The target was a DUF4232 domain-containing protein from Actinomycetes.

Target sequence: MTADLQVSVTPDQGSAGHIGYLIGFTNTGQQSCSMFGYPGVSVVGGGNGTQIGQAADRHDWAHARVVVAPGATVTAGLLAVNIGDNGGPLADLCKVVDADGYRIYPPGNTAAAYVPQRNMKACSSDTHWLQVYPVTSRPLGH

Starting nanobody, the first baseline, numbered sequentially along the chain: QVQLVESGGGLVQVGGSLRLSCVVSGSVRSLIFIGWYRQAPGKRREMVADITSRDTIVYAGSVKGRFTISRDNAKKTSYLQMNNVKPEDTGVYYCRLLIWTEYWGQGTQVTVSS

Structure prediction before any mutation:
Amino acid sequence: MTADLQVSVTPDQGSAGHIGYLIGFTNTGQQSCSMFGYPGVSVVGGGNGTQIGQAADRHDWAHARVVVAPGATVTAGLLAVNIGDNGGPLADLCKVVDADGYRIYPPGNTAAAYVPQRNMKACSSDTHWLQVYPVTSRPLGH
Amino acid sequence: QVQLVESGGGLVQVGGSLRLSCVVSGSVRSLIFIGWYRQAPGKRREMVADITSRDTIVYAGSVKGRFTISRDNAKKTSYLQMNNVKPEDTGVYYCRLLIWTEYWGQGTQVTVSS
Repeated sequence: MTADLQVSVTPDQGSAGHIGYLIGFTNTGQQSCSMFGYPGVSVVGGGNGTQIGQAADRHDWAHARVVVAPGATVTAGLLAVNIGDNGGPLADLCKVVDADGYRIYPPGNTAAAYVPQRNMKACSSDTHWLQVYPVTSRPLGH
Repeated sequence: QVQLVESGGGLVQVGGSLRLSCVVSGSVRSLIFIGWYRQAPGKRREMVADITSRDTIVYAGSVKGRFTISRDNAKKTSYLQMNNVKPEDTGVYYCRLLIWTEYWGQGTQVTVSS
């Protein structure tokens, strides 16, 4: 499953205090697959895949099984507190450190994909700062 | 769709108290990212109190210790308890819900009289 998916993370929107990203799952295989529920999302750093901070919490939202045809992409939203260099709205509750990228488990999978990100910052403290939405074939919030 | 309706605004004397309510309707499961913002005449809308992550509540420095935000997910309602109000608290108070997109109420006027 994971080996037949290309995973991407792209900025989608900003709001007061938060940044929204879309996690894309593109089926690079030759057969349709299906997904249900939430990806697992965490941030890694240290050049060695060490998890930084808390994994994303699951936003309680309606979700259904989606079918991903060959070449098709489905998405899940990732909502992050805009921590900047100093924690942003979280201030000193978020100890900001440099990070390397995202570790993402497609829904129902035990193998992760790594999505590198340049100049990434992350909360290294116990404060939860990430929310993930269920996979969907429809645009979020519309 | 999602609608937010504020209530509870009005005239309040300096040092007094007022409780604002924001009722959320539509297909909303929880009020995780709900907050209160205010706008005084000629000024930008500013955050007053916000629930910005799982359990983290953030207040503007000017209202810390005086205002308290809360939410009741069963009633789909957020409250802003305003105590010991000051003239600079005068303005239109808006609730905001962030699901993926931002939803804003129409606002409720709070006027602090001396």

The structures and binding effects described here were all computed, not measured, and would need experiments to confirm them.

The first variant carried a single mutation in CDR3, I99Q, and was predicted to outperform the baseline. I99 had lain against the target's W61, and its backbone had hydrogen-bonded to the target's Y133. Q99 did both of these things too. The only new contact was next door, where the backbone of the binder's W100 also bonded to Y133. With so little changed at the interface, the contacts did not really explain the gain. Q99 was carried forward into the new baseline.

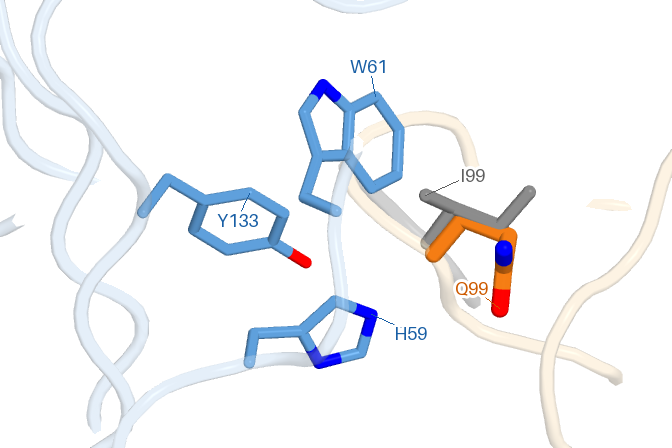
Close-up of I99Q, with the old side chain in gray, the new one in orange and the target's H59, W61 and Y133 in blue. Only one of the repeated predictions is pictured each time, with dashes for its possible hydrogen bonds; the description keeps to bonds found in a majority of the models.

With W100L, also in CDR3, the binder's predicted hold on the target loosened drastically. In the baseline, W100 was the most heavily engaged side chain of the binder. It was surrounded by the target's D12, Q13, G20, L22, G77, L78, L79, Y133 and L140, while its backbone bonded to Q13 and Y133. With L100, the model could no longer place the binder with confidence, so there were no new contacts to compare. Leucine is greasy too, but it is smaller and not aromatic, and it probably could not fill the space that the tryptophan had occupied. The baseline kept W100.

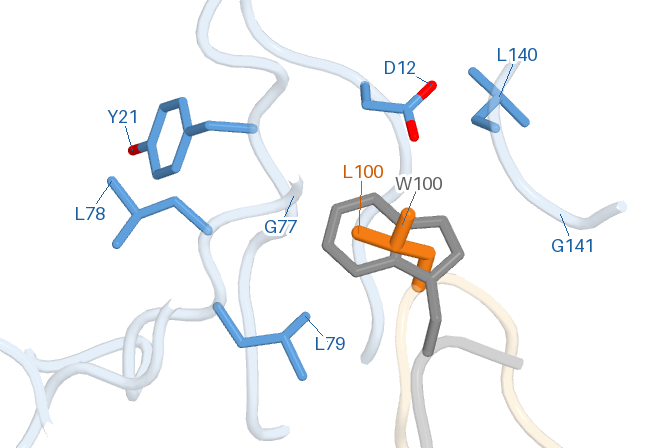
Close-up of W100L, with the target's D12, Y21, G77, L78, L79, L140 and G141.

Variant R96V, again in CDR3, behaved as a severely compromised binder in the predictions. The side chain of R96 had hydrogen-bonded to the backbone of the target's A16. V96 made no lasting contact with the target at all. Valine's side chain is short and has no group that can hydrogen-bond, so the loss of that bond was the likeliest reason for the drop. R96 stayed in the baseline.

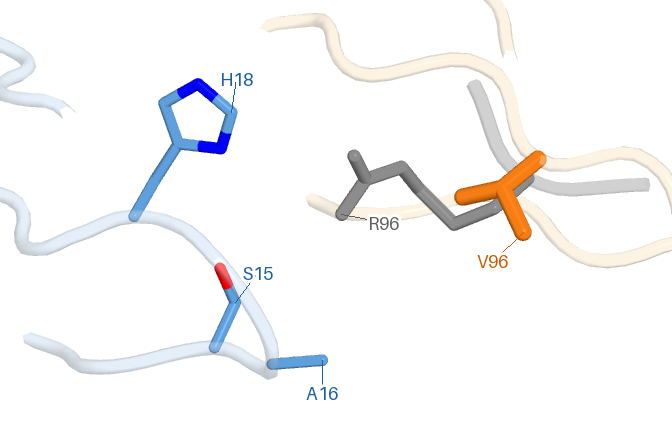
Close-up of R96V, with the target's S15, A16 and H18.

The next variant modified the binder through R29F, in CDR1, and its predicted affinity for the target fell. R29 had formed a salt bridge with the target's D60 and had rested against D60 and W61. F29 kept the contact with W61 and added one with A62, and the binder's F33 came up against the target's H18. Phenylalanine has no charge, however, and the extra packing apparently did not make up for the lost pairing with D60. R29 was retained.

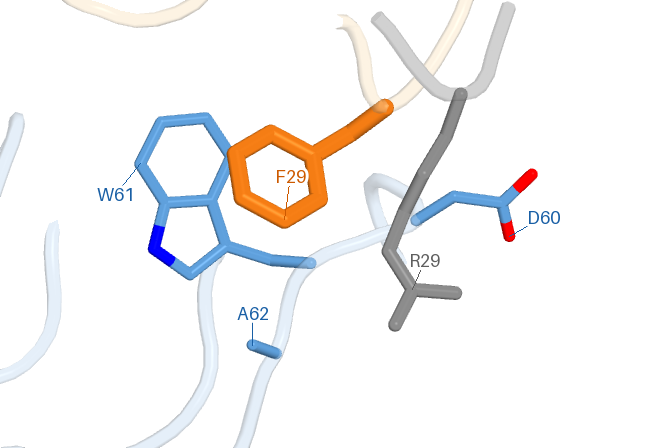
Close-up of R29F, with the target's D60, W61 and A62.

The binder was then altered at three positions at once: I32N and F33I in CDR1, and R54K in CDR2. Its computed grip on the target was tightened. I32 had made no steady contact, whereas N32 hydrogen-bonded to the target's H59, Q131 and Y133. I33 gave up F33's contacts with H59 and L79, kept Q131 and gained H18. K54 still lay against D57 but lost both the salt bridge to it and the contact with H128. Elsewhere, the binder's S30 gained hydrogen bonds to D60, while S53 lost its bond to the backbone of H128 and W100 lost its backbone bond to Y133. The new polar contacts of N32 may have helped, but the three mutations came together and none can be credited alone. All three were carried forward.

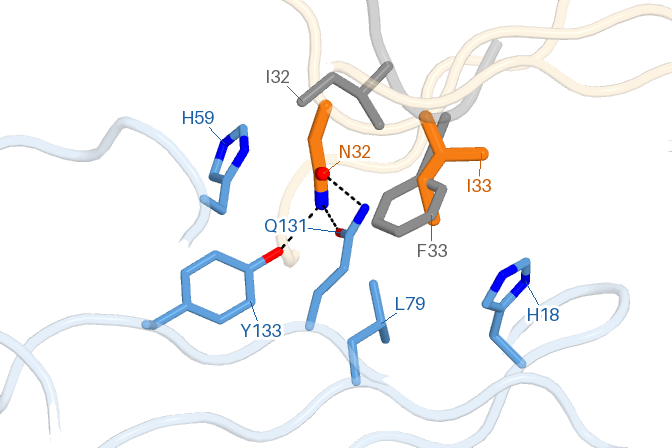
Close-up of I32N and F33I, with the target's H18, H59, L79, Q131 and Y133.

On record next was N32Y, which was predicted to underperform the baseline. Y32 touched more of the target than N32 had, reaching H59, W61, L79 and Y133, but the asparagine's hydrogen bonds to H59, Q131 and Y133 were gone. The disturbance spread to the neighbors: R29 lost its salt bridge with D60, and S30 lost its bonds to the same residue. New hydrogen bonds from S53 to H59 and from W100 to D12 did not offset this. The bulky ring probably cost more in polar contacts around D60 than it returned in packing. N32 stayed.

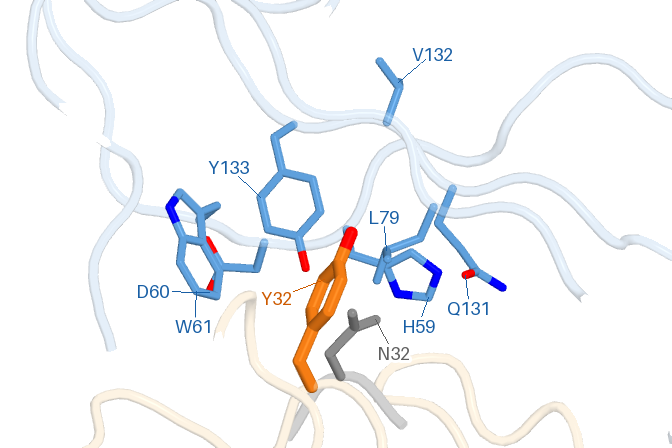
Close-up of N32Y, with the target's H59, D60, W61, L79, Q131, V132 and Y133.

With T52I, in CDR2, the predicted hold of the binder on the target tightened. T52 had made only slight contact, with the target's Q131. I52 nestled against H18, V81 and P89, and its backbone hydrogen-bonded to H18. N32 lost its bonds to Q131 and Y133 in the process, but S53 regained its bond to the backbone of H128. A larger, greasier side chain plausibly suited the nonpolar surface of V81 and P89 better than threonine did. I52 joined the baseline.

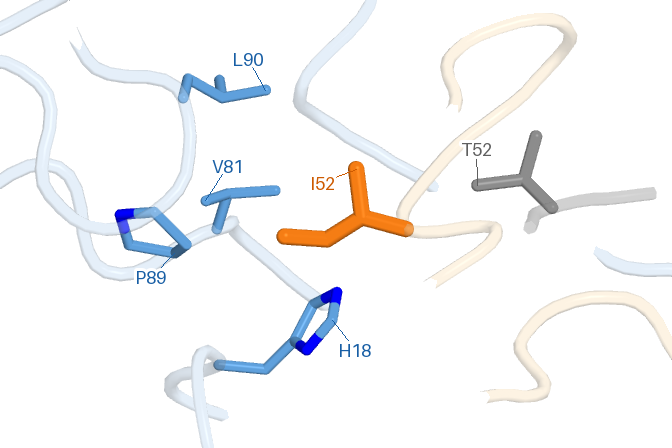
Close-up of T52I, the old binder laid onto the new pose, with the target's H18, V81, P89 and L90.

The variant combining I33F, I52F and Q99E behaved, by prediction, as a severely compromised binder. Its contacts gave little warning of this. F52 kept H18, V81 and P89 and added G17 and L90, though its backbone bond moved from H18 to Q131. F33 lost H18 but kept H59 and Q131. E99 repeated the contacts of Q99. The binder's S30 lost its bond to D60, and N32 lost its contacts with H59. These losses look too small to account for so large a drop, and the three mutations could not be told apart. None was kept.

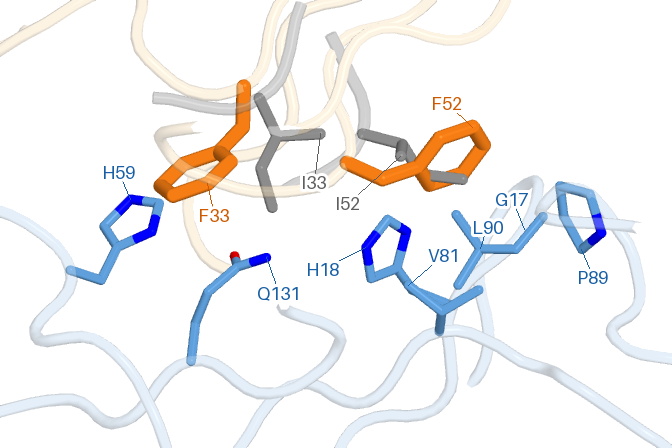
Close-up of I33F and I52F, with the target's G17, H18, H59, V81, P89, L90 and Q131.

Another variant modified the binder through I33A and L98N, and its predicted affinity for the target fell steeply. I33 had rested on the target's H18, H59 and Q131, while A33 held on to nothing. L98, in CDR3, had touched H18 and L79, and N98 kept only L79. Bonds made by S30, N32 and the backbone of Q99 disappeared as well. Both mutations took away greasy surface, which probably contributed, but the shares of the two could not be separated. I33 and L98 remained.

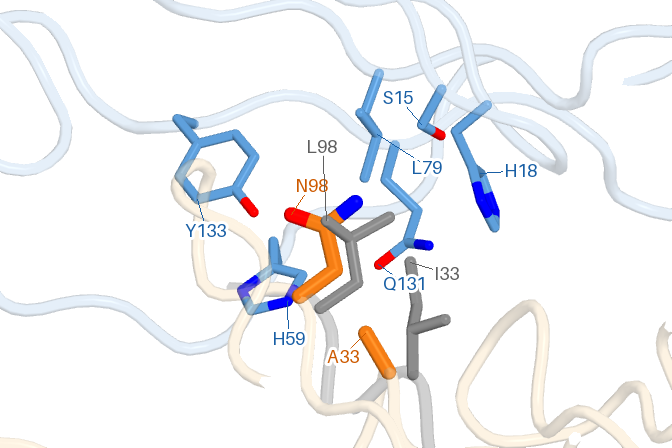
Close-up of I33A and L98N, with the target's S15, H18, H59, L79, Q131 and Y133.

The binder was next altered by N32D, and its grip on the target was predicted to stay about as it was. In this baseline, N32 packed against H59, hydrogen-bonded to it, and bonded to the backbone of D60. D32 lost the bond to H59 but kept the packing and the bond to D60's backbone. The binder's S30 lost its bond to D60, while L98 gained a contact with S15. The contacts that D32 preserved may have been enough to hold the prediction level, even with an acid placed near the acidic D60. With no gain to carry forward, N32 stayed.

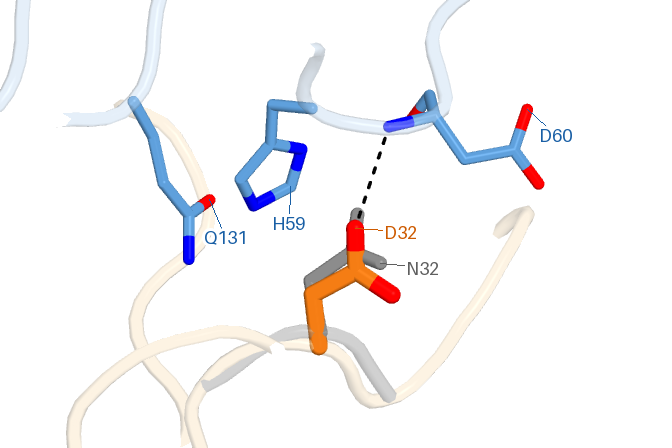
Close-up of N32D, with the target's H59, D60 and Q131.

The next record paired N32E with S53A, in CDR2, and this variant was predicted to outperform the baseline. E32 lay against H59 and D60 and bonded to the backbone of D60, although its negative charge sat close to that of D60. A53 gave up the serine's bond to the backbone of H128 and packed on H128 and W129 instead. The binder's T56 now supplied a bond to the backbone of H128. That replacement, together with the new packing of A53, may have outweighed the awkward pair of like charges, but the two mutations were not tested apart. Both entered the baseline.

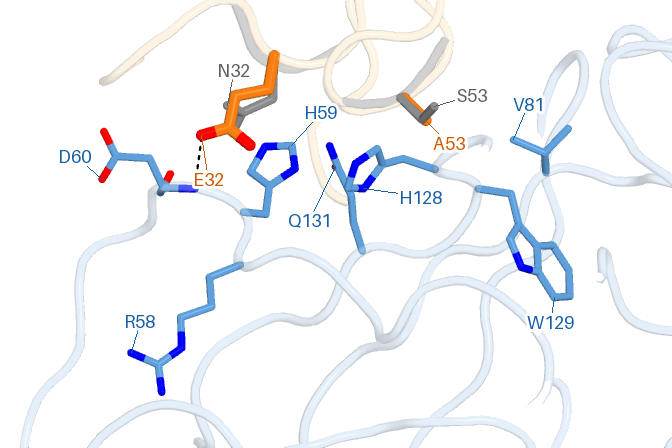
Close-up of N32E and S53A, with the target's R58, H59, D60, V81, H128, W129 and Q131.

With T56N, in CDR2, the predicted hold of the binder on the target loosened. T56 had packed on T127 and hydrogen-bonded to the backbone of H128. N56 kept the bond but lost the packing, and the neighboring A53 lost its contact with W129. Asparagine lacks threonine's methyl group, which may be why the contact with T127 went. T56 was retained.

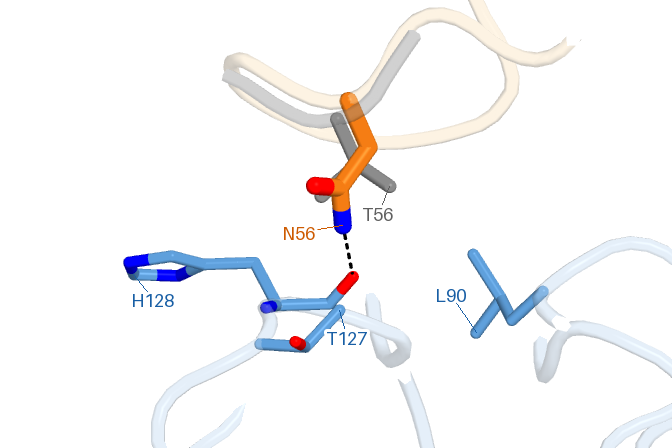
Close-up of T56N, with the target's L90, T127 and H128.

The variant with T56W and L98A behaved as a severely compromised binder in the predictions. W56 reached L93 and still touched T127, but the bond to the backbone of H128 was gone. L98 had packed on S15, H18 and L79, whereas A98 only grazed H59. Contacts of the binder's Y37, A53 and V58 were lost too. The small alanine probably left the surface around H18 and L79 uncovered, but the tryptophan may have done harm of its own. Neither mutation was kept.

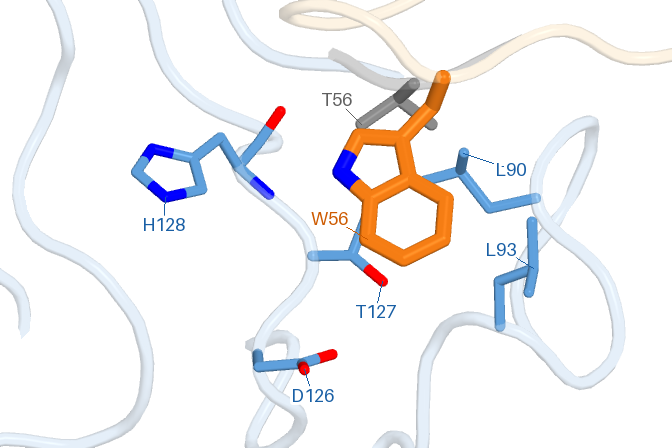
Close-up of T56W, with the target's L90, L93, D126, T127 and H128.

The binder was then modified through Q99L, and its predicted affinity held about steady. L99 still lay against W61, and its backbone still bonded to Y133. Only the backbone bond from W100 to Y133 was lost. Since the side chain at 99 met the target mainly at W61, its polarity probably mattered little. Q99 stayed.

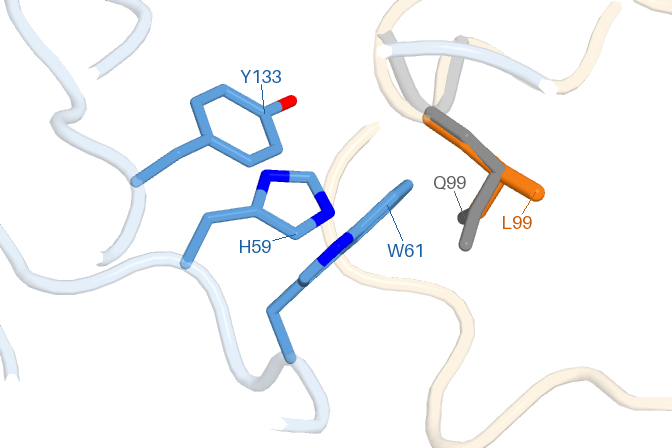
Close-up of Q99L, with the target's H59, W61 and Y133.

The binder was altered by I52D, and its predicted grip on the target was loosened drastically. I52 had packed on H18, V81 and P89, with its backbone bonded to H18. With D52, the model found no placement it could trust. A charged acid is a poor match for the nonpolar V81 and P89, which is the likeliest reason. I52 stayed in the baseline.

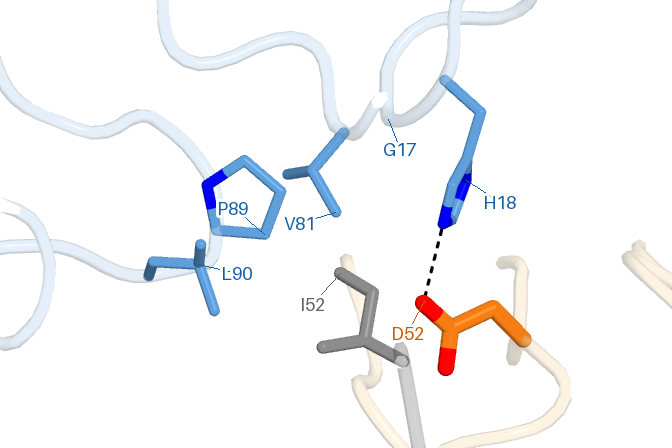
Close-up of I52D, with the target's G17, H18, V81, P89 and L90.

The best design overall was therefore the variant that brought in N32E and S53A. It differed from the starting nanobody by I32E, F33I, T52I, S53A, R54K and I99Q, and was predicted to bind far better.

Best design: QVQLVESGGGLVQVGGSLRLSCVVSGSVRSLEIIGWYRQAPGKRREMVADIIAKDTIVYAGSVKGRFTISRDNAKKTSYLQMNNVKPEDTGVYYCRLLQWTEYWGQGTQVTVSS

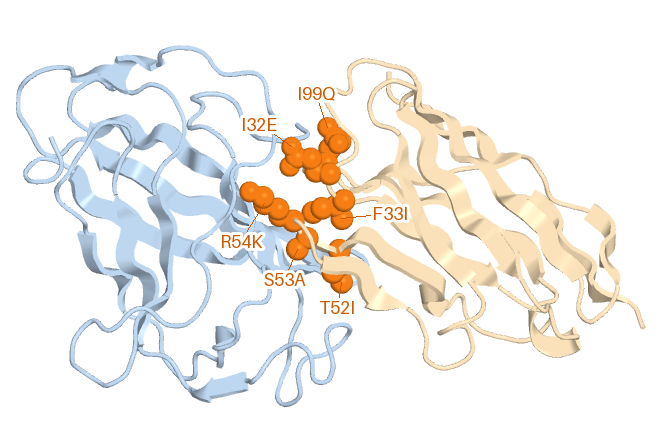
The whole final complex, with the target in pale blue, the binder in pale orange and the side chains that differ from the start as orange spheres.

Taken together, the predictions favored a binder that puts a large aromatic side chain, W100, into the target's pocket around L22, L78, L79 and L140; leucine there was not enough. They favored arginine at 96, bonded to the backbone of A16, and arginine at 29, paired with D60. Position 52 called for a greasy side chain against V81 and P89, and an acid there was ruinous. Isoleucine served well, while phenylalanine was tried only within a failed combination. At 32, small or medium polar side chains that reached the backbone of D60 did better than a bulky tyrosine, and glutamate's place in the best design came with S53A. Threonine at 56 was preferred to asparagine. Isoleucine at 33 and leucine at 98 looked worth keeping, since the variants that shrank them did badly, though always alongside other mutations. Position 99 was forgiving, with glutamine and leucine predicted to be equivalent. The main things to avoid were trimming the side chains that fill greasy surface, placing charge against it, and giving up the arginine contacts with D60 and A16.